Q: How does a binder grip a helical surface where hydrophobic side chains lie among charged ones? The target is 2-amino-4-hydroxy-6-hydroxymethyldihydropteridine diphosphokinase, and its partner is a 65-residue minibinder.

Target: MPRVYLSLGSNIGDRKAYLRAAIKILEAHGGIDLIKISSVYETEPEGYVNQRKFYNIVTEIEANLSPAELLGVCHFIEDILGRKRQVKWGPRVIDVDILLYGEEEVREPGIIIPHPEVLKRAFILVPLLEISPEKRTPSGVPIREFLDESLSQRAIRIGNLKD

Starting binder: VDFDDDDDDADDLLILRRLKGKKGPSAAKKYFKSRIKKISKSNLPKKKKSKIFYKLKKNFLKVLQ

Here is the predicted structure of the unmutated complex.
């Protein structure tokens, strides 16, 4: 069973509630076992638009699903938790991204694993290294080498998802 | 010591309502059945499982109305 890492983020509405709901949908899936959930981290949005800060988590799961099937689950979660009455171009209340899928590298339309941002963003690195501090890239490089003090300061731990 | 019931109850209700509204009643039923199955197989205490089953069933019936 591949060990998989997902990034979840929310910056609209009850951010913790959306993160909890996404985790419950994942955990309810017959092909998914939840292994670990990081603390909740607060991070700044990247754009200059008037946005609330993100709450971000990383979760470690075991998945009896292909990468494409798992991406389908991620999209399903985003679809059902998004606001149904919004126009089709409205903001999404939850993002669910595949970071790592065992030791596999996937480069196909709509799916790139390892996630292109996995070694670059504090909102990914900080929670990921909290739950798997010894994690390595598929090529064997320790992921902790990509987290420096500057990045570490950009993600503020605010507590656990379930108090 | 603290109850986690309120968060779990609200979370399941949110999910069930969104599934029914967006994908139809059978999707909500599928989630309900999957949740029951996962909880049954867990190593939670029997009393905790019964509490979760009761609340989940209550929310599922509420969504079907």
């Amino acid at each position: 069973m591949p060990r998989v890492y997902l990034s979840l983020g929310s910056n609209i509405g009850d951010r913790k509630a959306y993160l909890r709901a996404a985790i419950k949908i994942l955990e309810a899936h017959g092909g998914i076992d939840l292994i670990k959930i990081s603390s909740v981290y607060e991070t700044e949005p990247e754009g200059y638009v008037n946005q609330r800060k993100f709450y971000n988590i990383v979760t470690e799961i075991e998945a009896n699903l292909s990468p494409a099937e798992l991406l389908g689950v991620c999209h399903f979660i985003e679809d059902i938790l998004g606001r149904k009455r919004q126009v089709k171009w409205g903001p999404r209340v939850i993002d669910v991204d595949i970071l790592l899928y065992g030791e596999e590298e996937v480069r196909e339309p709509g799916i790139i694993i390892p996630h292109p941002e996995v070694l670059k963003r504090a909102f990914i690195l900080v929670p990921l290294l909290e739950i798997s501090p010894e994690k390595r890239t598929p090529s064997g490089v320790p992921i902790r080498e990509f987290l420096d003090e500057s990045l570490s300061q950009r993600a503020i731990r605010i507590g656990n998802l379930k108090d | 010591v603290d109850f986690d019931d309120d968060d779990d109850d609200a979370d399941d209700l949110l999910i069930l309502r969104r599934l029914k509204g967006k994908k139809g009643p059978s999707a909500a039923k599928k989630y309900f059945k999957s949740r029951i199955k996962k909880i049954s197989k867990s190593n939670l205490p029997k009393k905790k499982k019964s509490k979760i089953f009761y609340k989940l069933k209550k929310n599922f019936l509420k969504v079907l109305q």

A: It has to cover nonpolar surface while leaving charges with water or a partner. All structures and binding outcomes here are computed predictions, not measurements. Each variant is compared with the parent sequence, the best design up to that point.

Q: Does I15D+R35Q damage the interface?

A: Yes, predicted binding suffers badly, and no reliable pose emerges. Binder Ile15 rests on target Ala21, Lys24 and Ile25, so aspartate probably buries a charge there. Replacing binder Arg35, which lies against target Lys24 and Ala28, may also contribute.

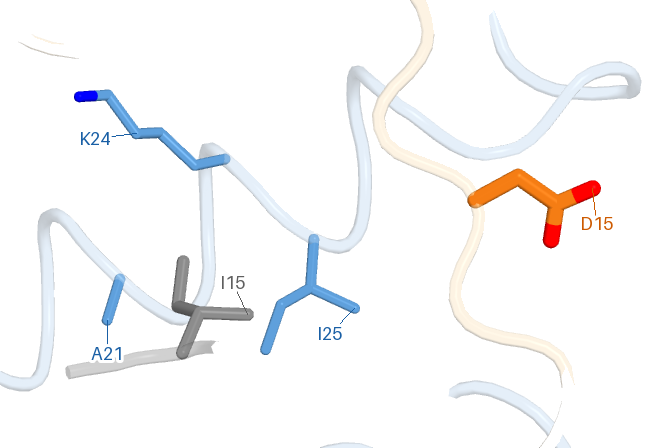
I15D on the parent's pose by target Ala21, Lys24 and Ile25, with the old side chain gray, the new orange and target residues blue. These views use one predicted model apiece and draw its polar contacts as dashes; the text goes by what most predictions agree on, which may be fewer bonds.

Q: How does S34Q+R35K bind compared with the parent sequence?

A: Much more weakly, by prediction. Binder Ser34 and Arg35 both sit against target Ala28. Gln34 only grazes it, while Lys35 loses arginine's packing yet stays near the positive target Lys24, plausibly leaving repulsion without compensation.

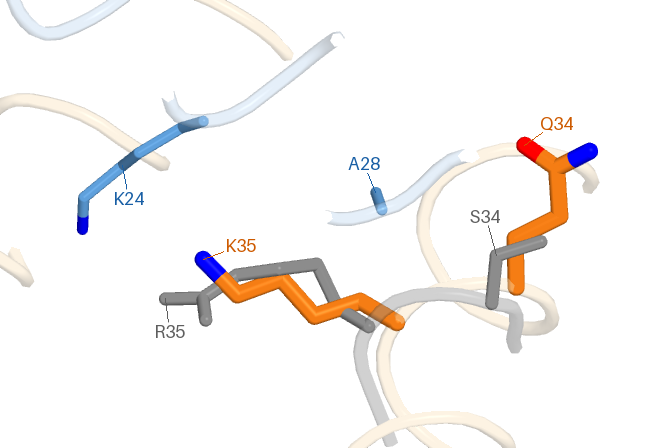
S34Q+R35K beside target Lys24 and Ala28.

Q: Does R18M+K23L strengthen the binder's hold?

A: No, modelled binding gets far weaker, with no dependable pose. Binder Arg18 hydrogen-bonds to target Tyr18 and the Leu81 backbone, which methionine's side chain cannot reproduce. Binder Lys23, on target Phe76 and Ile80, changes too, so neither can be singled out.

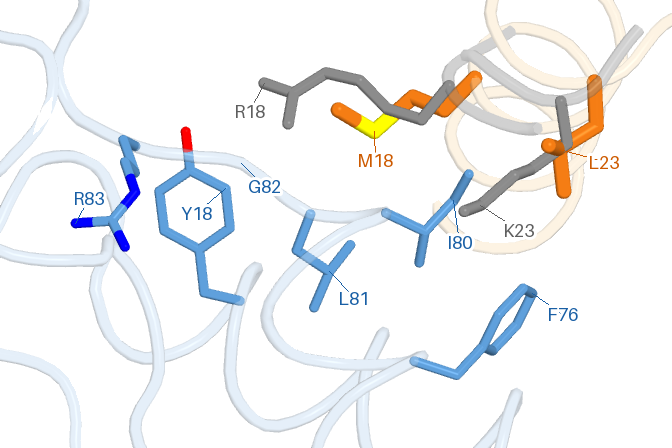
R18M+K23L with target Tyr18, Phe76, Ile80 and Leu81.

Q: Does R35Q+K38G retain, exceed or fall short of the parent's binding?

A: It is predicted to fall far short, and its placement is uncertain. Binder Lys38 hydrogen-bonds to the target backbone at Glu27, His29 and Ile32 and pairs with target Asp33. Glycine removes that side chain and may loosen the second helix, while Gln35 may sacrifice packing.

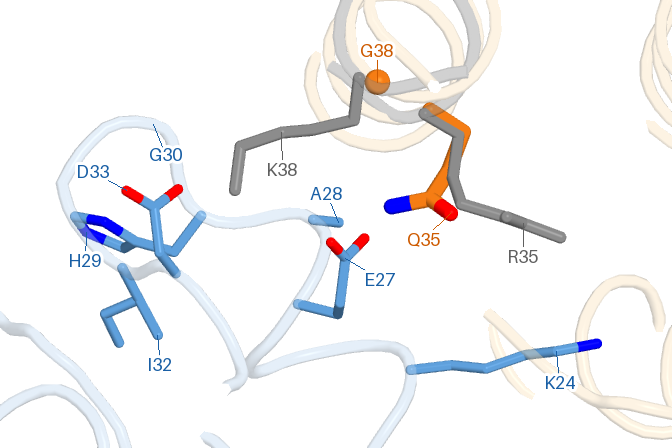
R35Q+K38G on the parent's pose, near target Lys24, Glu27, His29, Ile32 and Asp33.

Q: Does D7N+S34G harm the interface?

A: No, it likely benefits binding, and it becomes the parent sequence. Binder Asn7 lies against target Arg20 as aspartate does, while binder Gly34 and Lys38 lose packing on target Ala28. These contacts do not explain the gain.

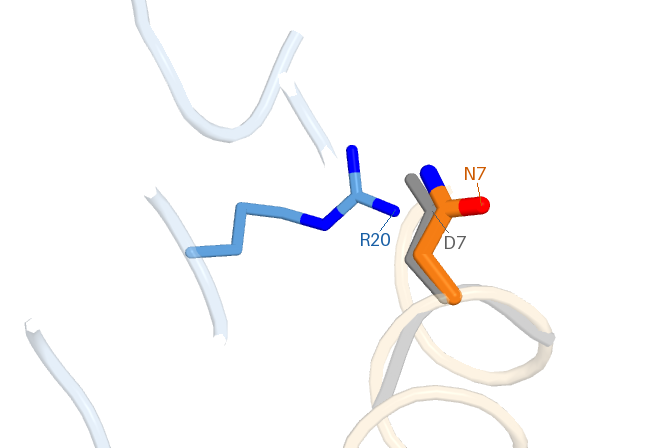
D7N beside target Arg20.

Q: How does L14A+K22E compare with that parent?

A: It is expected to bind far more weakly, without a settled pose. Binder Leu14 only brushes the target, but Lys22 hydrogen-bonds to the backbone of target Asp79 and Gly82. Carbonyls at a helix end suit a positive charge, making glutamate the likelier cause.

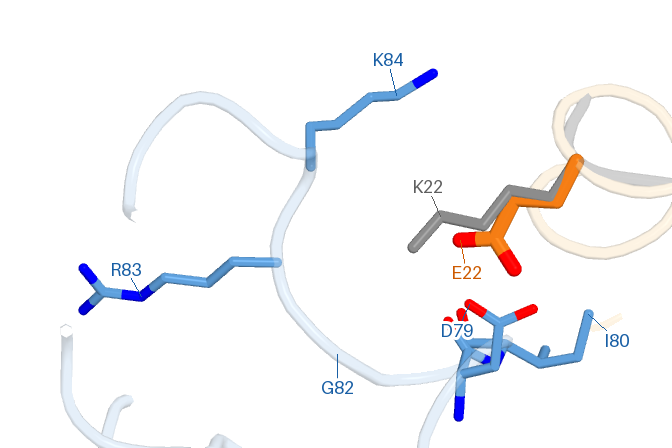
K22E on the parent's pose, near target Asp79, Ile80 and Gly82.

Q: Does D11V+R18Q tighten the hold?

A: No, predicted binding stays roughly where it is, so the parent stands. Binder Val11 gives up a salt bridge to target Arg20 but adds contact with Ala21. Binder Gln18 keeps the backbone bond to target Ile80 and loses the one to Leu81. New packing of binder Phe3 on target Ile23 and Ile37 may help offset the losses.

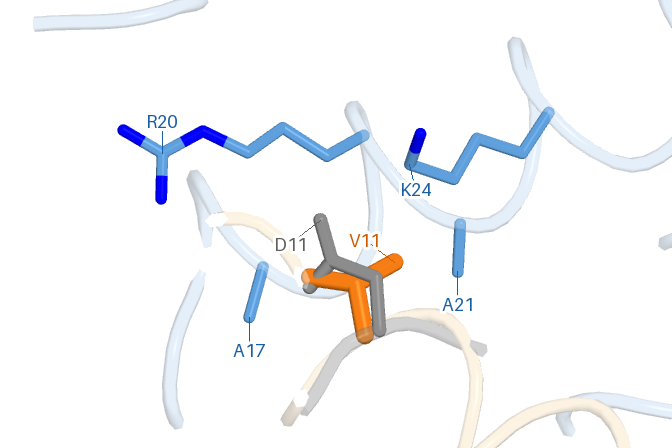
D11V among target Ala17, Arg20, Ala21 and Lys24.

Q: Does D4Y+L14M match, exceed or trail the parent's binding?

A: It exceeds it in the predictions, and both changes carry forward. Where binder Leu14 skims target Tyr18 and Ala21, flexible Met14 reaches target Leu81. Binder Tyr4 makes no lasting contact, and Arg35 no longer holds its charge close to target Lys24. Added hydrophobic contact and less repulsion may both help, though neither change is tested alone.

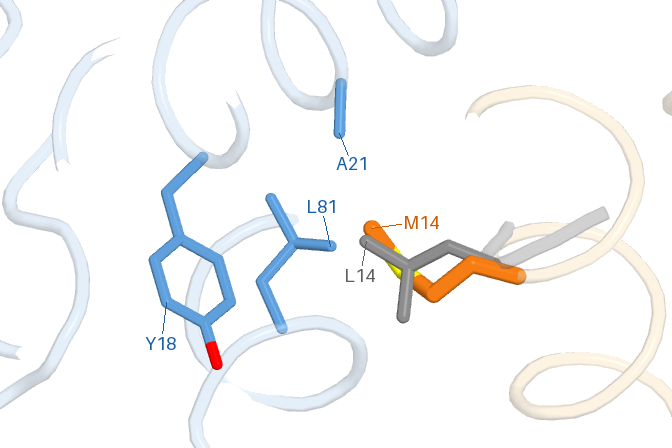
L14M with target Tyr18, Ala21 and Leu81.

Q: Would F3E+K38D damage the interface?

A: No, binding likely holds, and the parent stays. Binder Glu3 largely loses phenylalanine's contact with target Lys162. Binder Asp38 leans on target Glu27, without lysine's backbone bonds or salt bridge. Those bonds therefore seem dispensable here, perhaps offset by binder Tyr31 reaching target Lys24.

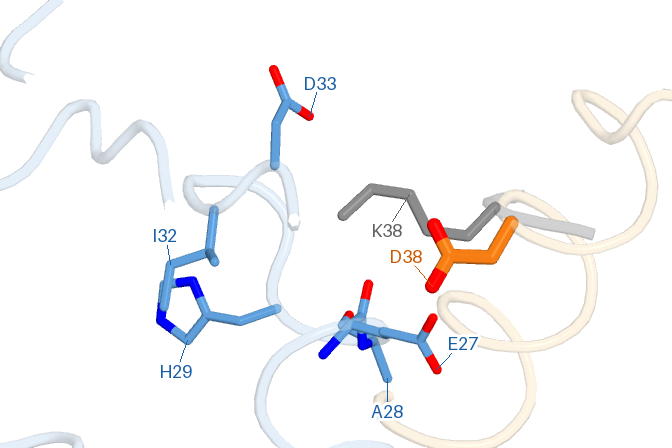
K38D near target Glu27, His29, Ile32 and Asp33.

Q: Describe how I15E+G34M binds relative to the parent.

A: Far more weakly in the modelling, which finds no convincing pose. Glutamate at binder position 15 again brings charge toward target Ala21 and Ile25, a probable penalty. Binder Met34 also adds bulk near target Ala28.

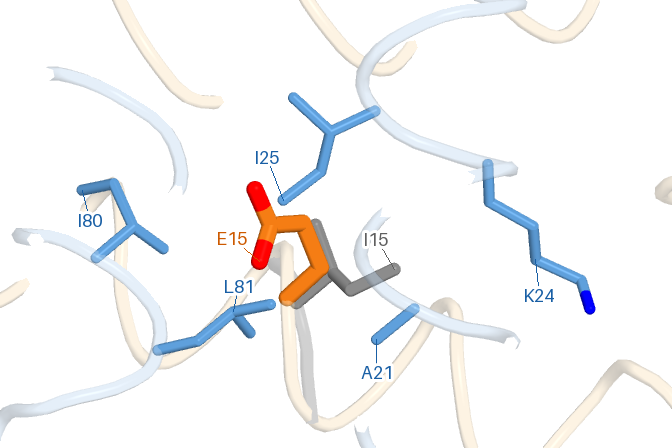
I15E on the parent's pose, by target Ala21, Lys24 and Ile25.

Q: Does D2E+D11Y strengthen binding?

A: No, computed binding drops sharply and the pose is unresolved. Binder Asp2 has no stable partner, whereas Asp11 forms salt bridges with target Arg20 and Lys24. Since valine is tolerated there alongside R18Q, tyrosine's bulk may matter more than the lost charge.

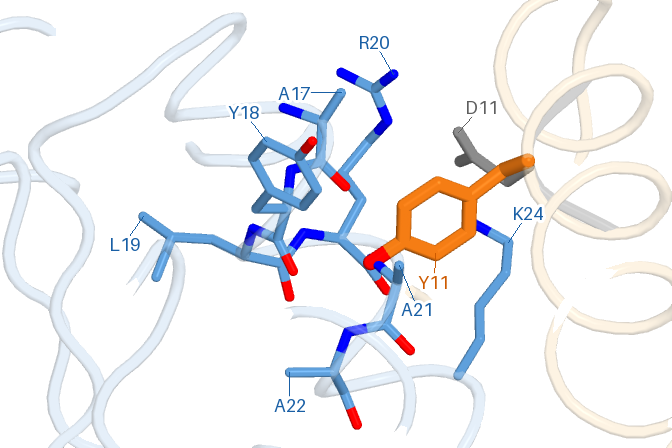
D11Y on the parent's pose, by target Arg20, Ala21 and Lys24.

Q: Does D5N+I15W retain, surpass or fall below the parent's binding?

A: It is predicted to fall far below, with no trustworthy pose. Binder Asp5 has no persistent contact in the parent. Tryptophan keeps binder position 15 hydrophobic but is probably too large for isoleucine's place against target Ala21, Lys24 and Ile25.

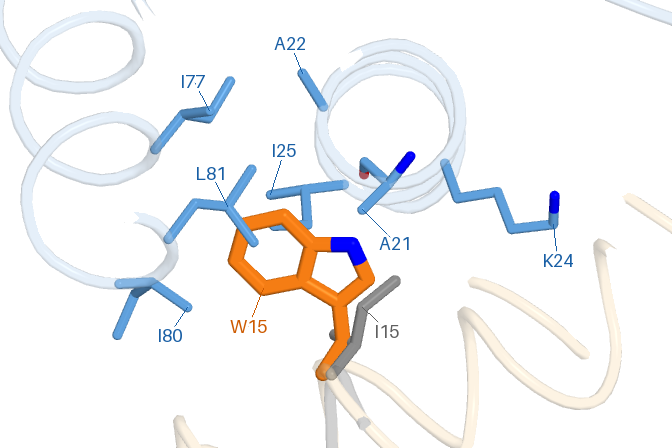
I15W on the parent's pose, among target Ala21, Lys24, Ile25 and Ile80.

Q: Is D12N+K23L harmful to the interface?

A: No, binding likely improves, and this becomes the parent sequence. Binder Leu23 loses lysine's salt bridge to target Asp79 but still covers Phe76 and Ile80, a nonpolar patch that should suit it. Binder Asn12, like aspartate, hardly meets target Lys24. Elsewhere, binder Val1 gains a backbone hydrogen bond with target Leu34, and binder Phe3 settles onto target Arg20 and Lys24. In hindsight, R18M looks the likelier problem in R18M+K23L.

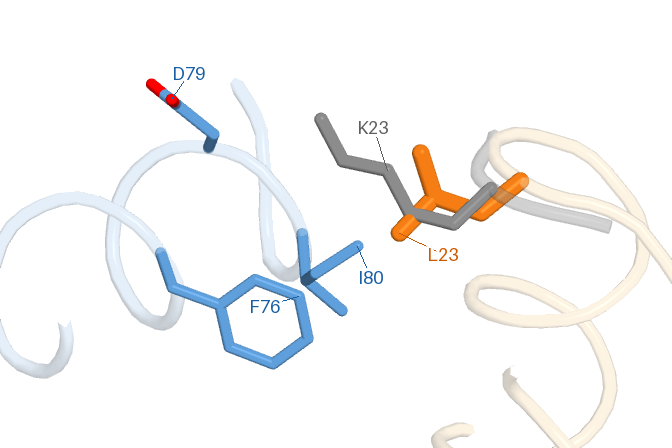
K23L with target Phe76, Asp79 and Ile80.

Q: How does N7D+N12D bind by comparison?

A: Its predicted binding is much weaker. Binder Asp7 adds a salt bridge to target Arg20, and Asp12 remains peripheral, but the new Val1 and Phe3 contacts disappear. Binder Arg35 also returns near the like charge of target Lys24. Extra negative charge may unsettle the binder's already acidic N-terminal stretch.

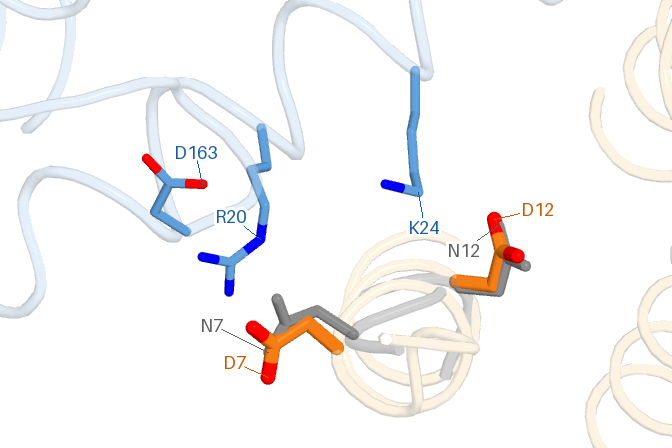
N7D+N12D near target Arg20, Lys24 and Asp163.

Q: Does F3A+D11S give a firmer hold?

A: No, expected binding weakens greatly. Binder Phe3 now contacts target Arg20, Ile23, Lys24, Ile37, Leu161 and Lys162, and alanine keeps none of this. Binder Ser11 loses both salt bridges. Binder Tyr4 moves onto part of the vacated surface, apparently without making up the difference.

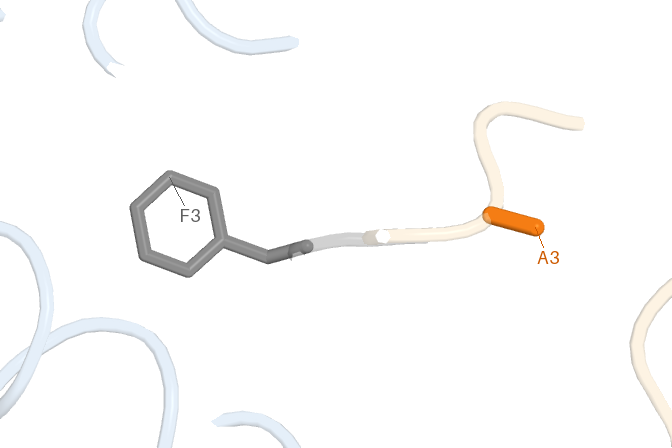
F3A, with the old binder laid onto the new pose and no target residue near enough to draw.

Q: Does F3S+D11F keep, exceed or fall short of the parent's binding?

A: It falls well short by prediction, with no clear pose. Serine presumably cannot replace the ring at binder position 3, and phenylalanine at 11 may crowd target Arg20 and Lys24, as suspected for tyrosine.

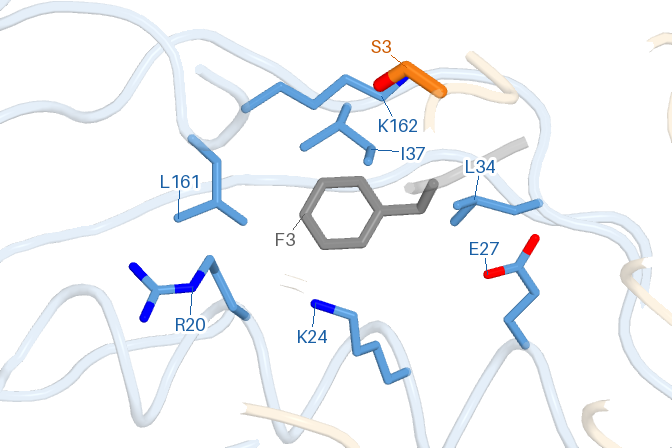
F3S on the parent's pose, near target Arg20, Lys24, Ile37 and Leu161.

Q: Which design comes out best overall?

A: The one carrying D4Y+D7N+D12N+L14M+K23L+S34G, which is predicted to bind far better than the start, with a confidently modelled interface.

Final binder: VDFYDDNDDADNLMILRRLKGKLGPSAAKKYFKGRIKKISKSNLPKKKKSKIFYKLKKNFLKVLQ

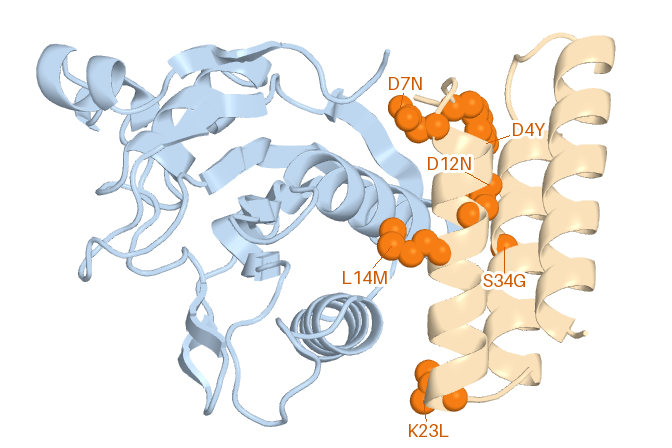
The final complex, with the target pale blue, the binder pale orange and side chains that differ from the start as orange spheres.

Q: What does this target want from a binder?

A: The predictions favor moderately sized hydrophobic residues along the first helix: binder Ile15 against target Ala21 and Ile25, binder Leu19 and Leu23 over target Phe76 and Ile80, and methionine at binder position 14. Binder Phe3 and Tyr31 add aromatic packing, on target Ile23 and Ile37 and on target Ile25 and Ala28 respectively.

They also favor selective charge. Binder Asp8 pairs with target Lys24, and binder Asp11 with target Arg20 and Lys24, while neutral asparagines at binder positions 7 and 12 fare better together than aspartates. Binder Arg18 and Lys22 offer hydrogen-bond donors near the target's helix end, and binder Arg35 covers target Ala28.

Because the changes come in pairs, the cautions are inferences: avoid acids or a large ring at binder position 15, aromatics at 11, an acid at 22, and small residues at 3 once its ring is seated.